Variants of a minibinder against a bacterial SCP orthologue domain

The target is a bacterial SCP orthologue domain-containing protein from the Terrabacteria group, possibly just one domain of it. The site spans several strands and their neighbouring loops, with contributions from the N-terminal segment and helical residues. All structures and binding effects here are computed predictions, not experimental measurements.

Target sequence: MARAKIPDEVGGPATRAAVAGGADRETTATAVRYLLQLLAERAPGNTVEVRVPPFGAVQCIPGPRHTRGTPPNVIETDAATWLSLASGGTTWEEGVASGRIHASGQRASLEGLVPLRY

Starting binder, 91 residues: QTILERVLEFPPREREHVERIAELLTKLGEYADHNPRKARRLVRAIKREAERYIDDREQLRRYLEAFKEATREEGSPRFLAYMDELIEFLP

Structure prediction before any mutation:
Amino acid sequence: MARAKIPDEVGGPATRAAVAGGADRETTATAVRYLLQLLAERAPGNTVEVRVPPFGAVQCIPGPRHTRGTPPNVIETDAATWLSLASGGTTWEEGVASGRIHASGQRASLEGLVPLRY
Amino acid sequence: QTILERVLEFPPREREHVERIAELLTKLGEYADHNPRKARRLVRAIKREAERYIDDREQLRRYLEAFKEATREEGSPRFLAYMDELIEFLP
Repeated sequence: MARAKIPDEVGGPATRAAVAGGADRETTATAVRYLLQLLAERAPGNTVEVRVPPFGAVQCIPGPRHTRGTPPNVIETDAATWLSLASGGTTWEEGVASGRIHASGQRASLEGLVPLRY
Repeated sequence: QTILERVLEFPPREREHVERIAELLTKLGEYADHNPRKARRLVRAIKREAERYIDDREQLRRYLEAFKEATREEGSPRFLAYMDELIEFLP
């Protein structure tokens, strides 16, 4: 199921508020979803699923599709870690080392794709 | 130890299906408050995935409990109620 695009006029301010801290759940949800949208626009494809429960998920990164019977390429993390990765507060390598990112599959990496411009 | 690593506790053949369930749970959170018909459809899809592909239903129940706990502060009351229904569905 495809979701409606978040306009930059909504997503940008929500992201800045969420990164600054103290944002409510709705603002955090908008920020998380907007940044996932930007990731999918920067690296379009169906190779890797990135999900941030319970807010949303996208497919991204060009490459071969998942082969049936092998593990999919999945990245899952929480909202705080996703916001920090997307804003440049932590690097991909630091995020993985923290233990707060599930990265499964040979292509499951956001190195070079974060931070995002918002 | 995080919930995120618990997929590895499943046999390799089941892992893609547990990842699919995690995707559906994430979407359930996205729609729980604003589209109850889609949320109900997602709940049914999760139950079907579990029934078709997961042999160790008690382990899946523990996975769902960990998922609920990991999302307790960010999940809406309606999402958490759907999580309870899914957990109760399993032995």

The binder lays helix 2 along the site. Its E16 hydrogen-bonds to the backbone of target G69, E19 forms a salt bridge with target R51, and E23 sits close to target E49. Further along, binder T26 rests on target P53 and G56, and E30 reaches target R3, P54 and F55. Helix 1 contributes L4, against target E76, I101 and H102, while F67, T71 and E74 of helix 4 and F79 of helix 5 gather around target P53, P54 and F55.

Round 1 combines L4F, E30Q and F67W, which make the design bind far worse in the prediction. No reliable pose remains, so there are no new contacts to read. The larger rings may crowd the spaces that binder L4 and F67 fill beside target H102 and P53, and Q30 gives up a negative charge near target R3. We cannot separate these effects.

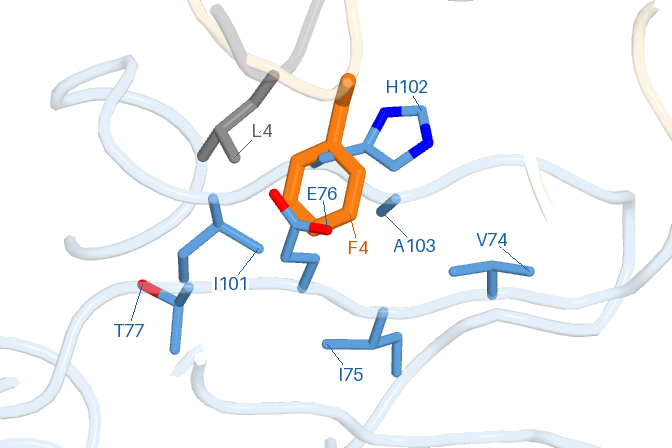
L4F laid onto the earlier pose near target E76, I101 and H102, with the old side chain gray, the new one orange and target residues blue. In every panel, a dashed line is a polar contact in that particular model; only those that persist from model to model count as bonds in the text.

Round 2 tries E30K, K38L and E74Q on the starting design, for a large loss in predicted affinity. The binder has no well-defined placement. Its K38, in helix 3, only grazes target M1 to begin with, so I suspect the other two more, particularly a lysine that would bring positive charge toward target R3.

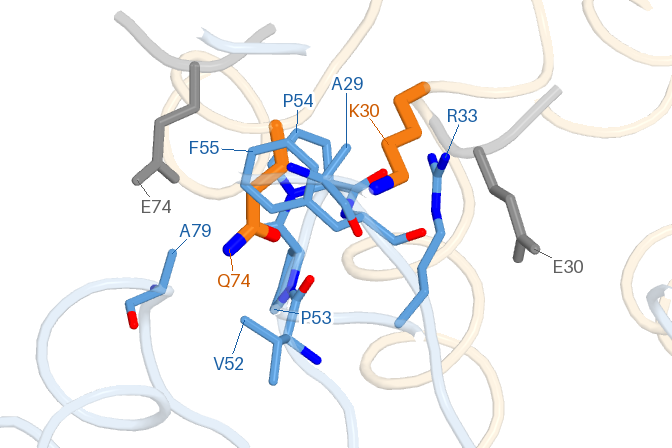
E74Q and E30K laid onto the earlier pose, with target R33, P54 and F55.

With V7M, E74Y and S76N in place in round 3, modelled binding falls sharply, and the pose becomes uncertain. In the starting binder, V7 has no lasting contact and loop residue S76 just brushes target R25. Only E74 is properly in the interface, where a tyrosine may be too bulky against target P54 and F55.

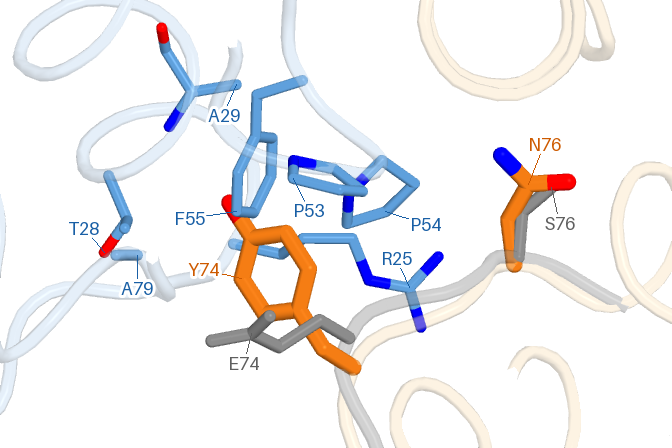
E74Y and S76N superimposed on the earlier pose, near target R25, P54 and F55.

In round 4, T26E, P77D and F79L appear to compromise predicted binding severely, leaving no dependable pose. Binder P77 is peripheral, near target R25, but the other two are interface residues. Glutamate at 26 would push a longer, charged group against target P53 and G56, and leucine at 79 takes an aromatic ring away from target P54. Either could be costly.

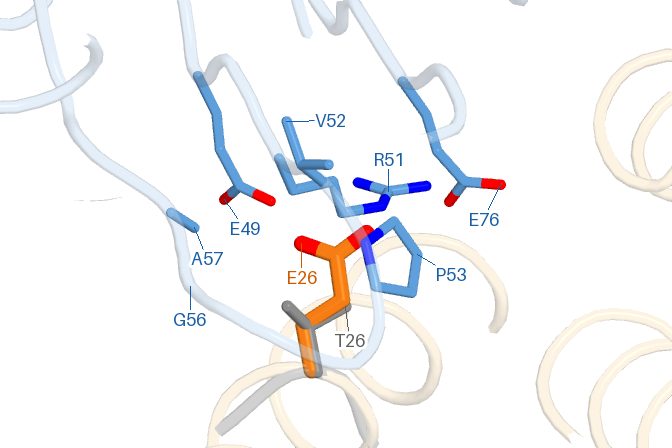
T26E laid onto the earlier pose, among target R51, P53, G56 and A57.

Round 5, G29Q with E74I, is a large computed step back from the starting design, and the complex cannot be placed with confidence. Binder G29 in helix 2 lies just within reach of target P54, so a side chain there might obstruct the approach. The branched isoleucine could also fit poorly against target P54 and F55.

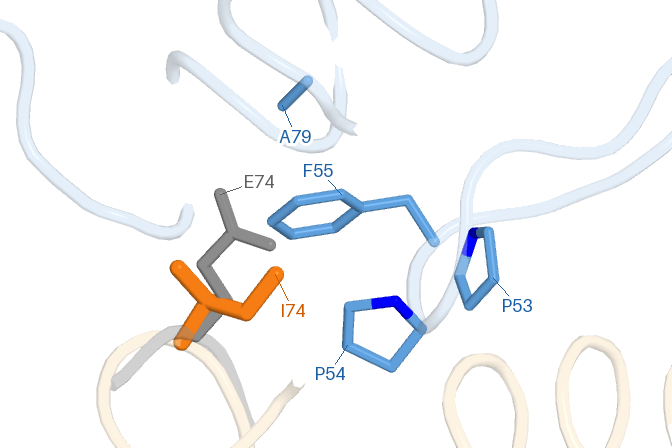
E74I overlaid on the earlier pose, beside target P53, P54 and F55.

In round 6, G29V and E30Y are predicted to make the design bind far worse. Without a trustworthy pose, I can only infer that added bulk disturbs the close approach that lets the backbone of binder E30 hydrogen-bond to that of target P54. The acid near target R3 is also gone.

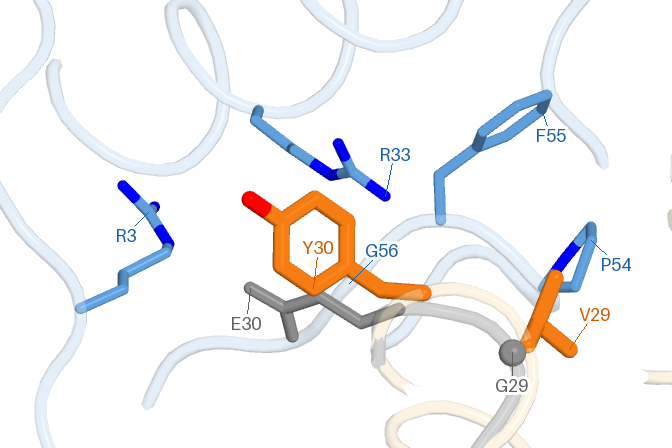
E30Y and G29V laid onto the earlier pose, with target R3, R33, P54 and F55.

Round 7 tests A22V alone and gives a large loss in expected affinity. Binder A22, in helix 2, makes only glancing contact with target R51 and E76, yet with valine there is no convincing pose. A lightly touching residue may still have little room to grow, and valine also suits a helix less well than alanine.

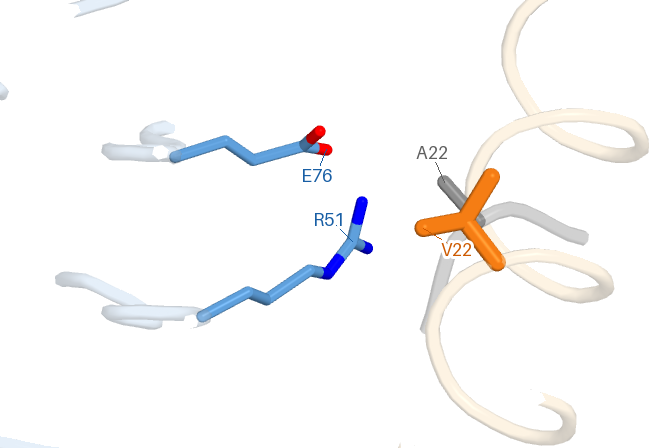
A22V beside target R51 and E76.

With I3L and H34E in place in round 8, predicted binding rises greatly. Neither original residue holds a steady contact. Now E34, in the loop after helix 2, forms salt bridges with target R3 and R33, while L3 skims target E76. Binder E30 also gains a backbone hydrogen bond with target R3, and binder Y31 bonds to that arginine's backbone. Placing an acid by these arginines is the likelier cause, although neither substitution is tested alone. Both are carried forward.

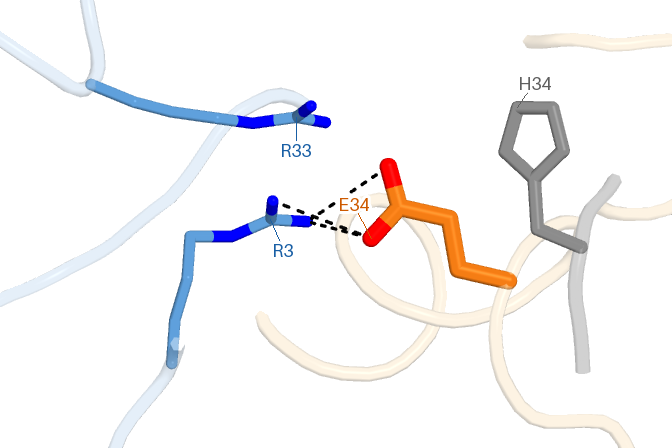
H34E with target R3 and R33.

In round 9, E74A appears to boost modelled binding. Alanine still lies against target P54 and F55, and this nonpolar patch probably prefers a methyl group to a carboxylate that must shed water. Elsewhere, binder L3 settles onto target E76 and L4 onto target V74 and A103, while binder E30 loses contact with target F55 and G56 and Y31 loses its hydrogen bond. A74 joins L3 and E34 in the best design so far.

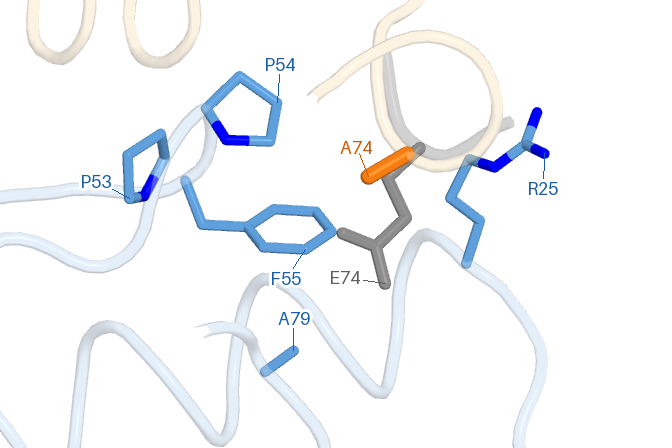
E74A next to target P53, P54 and F55.

Round 10, L3H with A74D, is a predicted regression from the best design so far. Binder H3 reaches target H102 as well as E76, but T2 slips off target H102 and L4 off target V74 and E76. Binder D74 keeps the contacts with target P54 and F55 while returning a charge to that patch. Either the disturbed helix 1 or the acid could account for the loss.

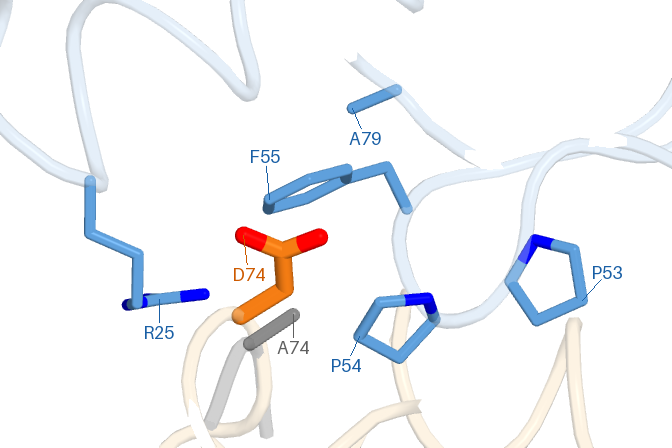
A74D next to target P53, P54 and F55.

In round 11, A22S makes the design bind worse in the calculation. Binder A22 by now rests against target R51, whereas serine hardly meets it, and binder E19 loses its contact with target V74. Since valine also fares badly, the position seems to want a side chain that is both very small and nonpolar.

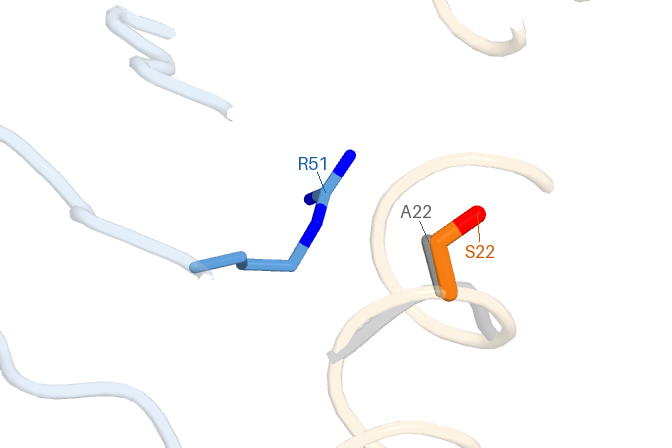
A22S beside target R51.

Round 12 brings L3N, T26W and E30I, with a large drop in computed affinity and no reliable pose. In the parent binder, L3 leans on target E76, T26 lies against target G56, and E30 forms a salt bridge with target R3. Isoleucine cannot keep that bridge, and tryptophan may not fit so close to the target backbone, but their shares of the loss are unknown.

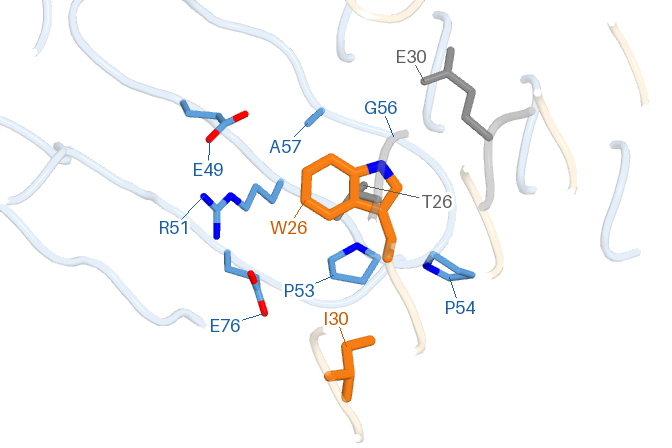
T26W and E30I among target R51, P53, P54 and G56.

With L3F and A74Y in round 13, expected binding falls steeply, and the binder's placement is again uncertain. Both substitutions enlarge residues already in contact, binder L3 with target E76 and A74 with target P54 and F55. The result echoes round 3 and fits limited room at 74, though tyrosine is not isolated in either case.

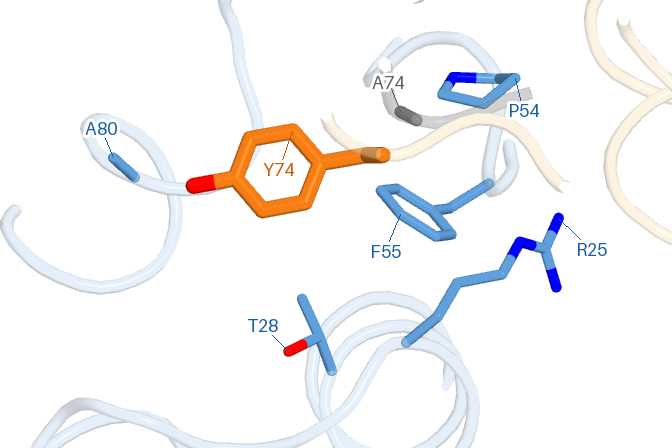
A74Y near target R25, P54 and F55.

In round 14, A22F and E30K appear to weaken predicted binding drastically. No credible pose emerges, but the old contacts suggest reasons. Phenylalanine would need far more space than binder A22 occupies against target R51, and lysine would reverse the charge that binder E30 presents to target R3 and R33.

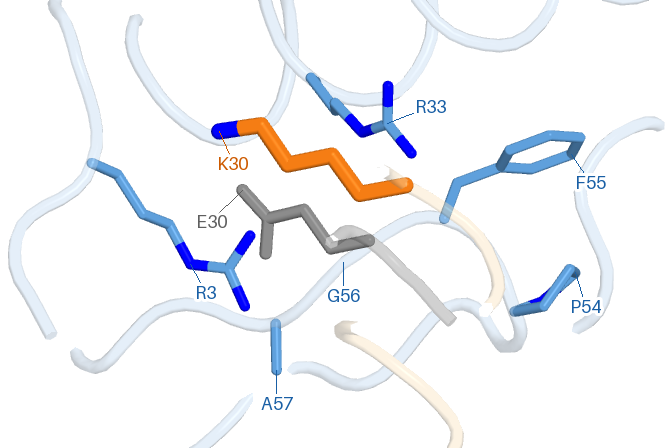
E30K with target R3, R33, P54 and F55.

Round 15, combining L3A, E73M and A74G, is a large modelled setback from the best design so far. Binder A3 trades packing for a backbone hydrogen bond with target E76, M73 loses the backbone hydrogen bond that E73 makes with target R25, and G74 scarcely reaches target P54 and F55. Binder E30 and E34 both let go of target R33, and new packing by binder T26 and E30 does not compensate. Glycine may leave the nonpolar patch uncovered and loosen helix 4.

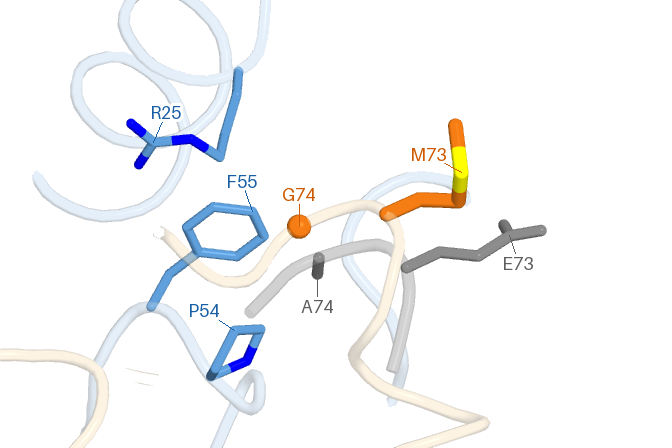
A74G and E73M near target R25, P54 and F55.

In round 16, F67I alone is predicted to make the design bind far worse, with no settled pose. Binder F67 lies against target P53. Aromatic faces pair well with proline rings, and a shorter, branched isoleucine probably cannot reproduce that fit.

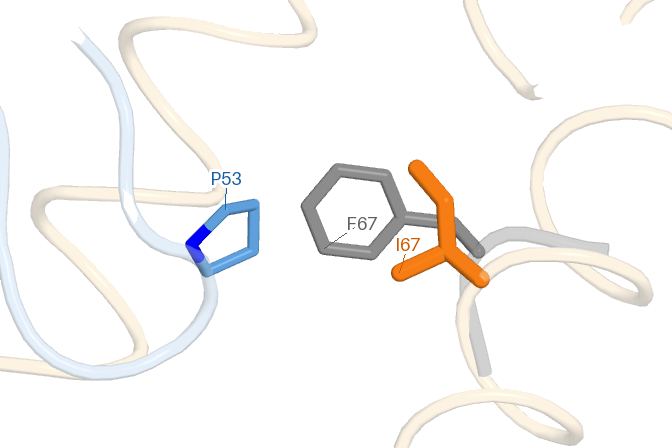
F67I laid onto the earlier pose, beside target P53.

Round 17 introduces E19Q, E23Y and F79Y, for a gain in predicted affinity. Binder Q19 replaces the salt bridge to target R51 with hydrogen bonds, including one through backbone, and stays against target P72. Binder Y23 lies on target E49 and A57, while Y79 keeps a ring on target P54. Binder E30 gives up its backbone bond to target P54, but now touches target G56 and hydrogen-bonds to the backbone of A57. I suspect that relieving the repulsion between binder E23 and target E49 helps, although no variant isolates it. All three substitutions are kept.

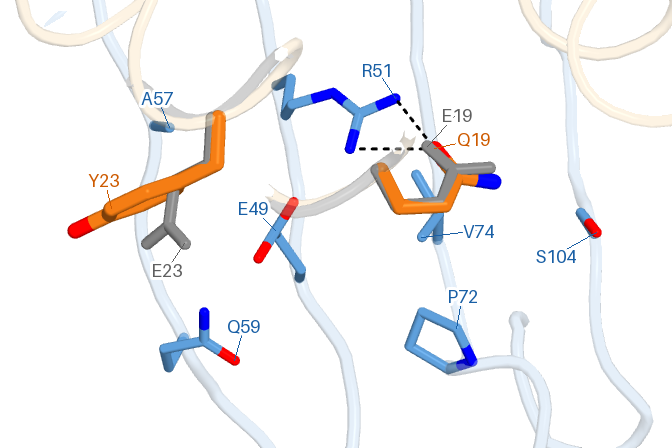
E19Q and E23Y with target E49, R51, A57 and P72.

The best design overall is that of round 17, carrying I3L, E19Q, E23Y, H34E, E74A and F79Y. It is predicted to bind far better than the start, and its interface is modelled with confidence.

Final sequence: QTLLERVLEFPPREREHVQRIAYLLTKLGEYADENPRKARRLVRAIKREAERYIDDREQLRRYLEAFKEATREAGSPRYLAYMDELIEFLP

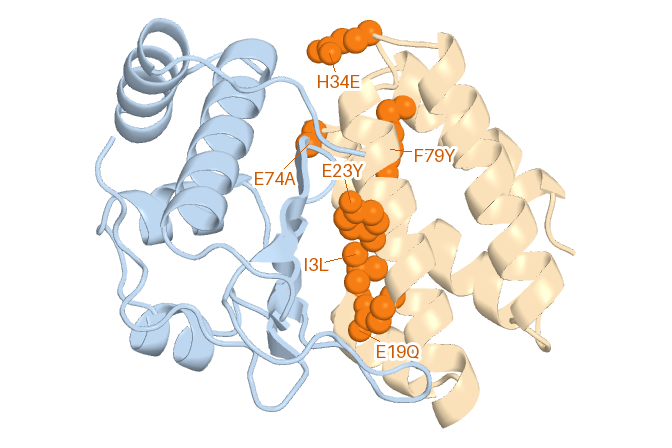
The whole final complex, with the target pale blue, the binder pale orange and side chains that differ from the start as orange spheres.

Against this target, the predictions favor acids at binder positions 30 and 34, facing target R3 with binder Y31 alongside. Earlier in helix 2 they favor a hydrogen-bonding glutamine at 19 by target R51 and an uncharged aromatic at 23 by target E49, though these are only tested together with Y79. Alanine is the preferred residue at 22. Binder T26 stays against target G56 and A57, and E16 against the target loop carrying H66, R68 and G69. In helix 1, leucines at 3 and 4 cover the strand surface around target E76 and H102.

Around target P53, P54 and F55, the predictions favor a close, largely nonpolar fit, with phenylalanine at binder 67, threonine at 71, alanine at 74 and an aromatic ring at 79. The clearest things to avoid are valine or serine at 22, isoleucine at 67 and glutamate at 74. On the weaker evidence of combined substitutions, the predictions also disfavor added bulk at 4, 26, 29 or 74, glycine at 74, and losing the acid at 30.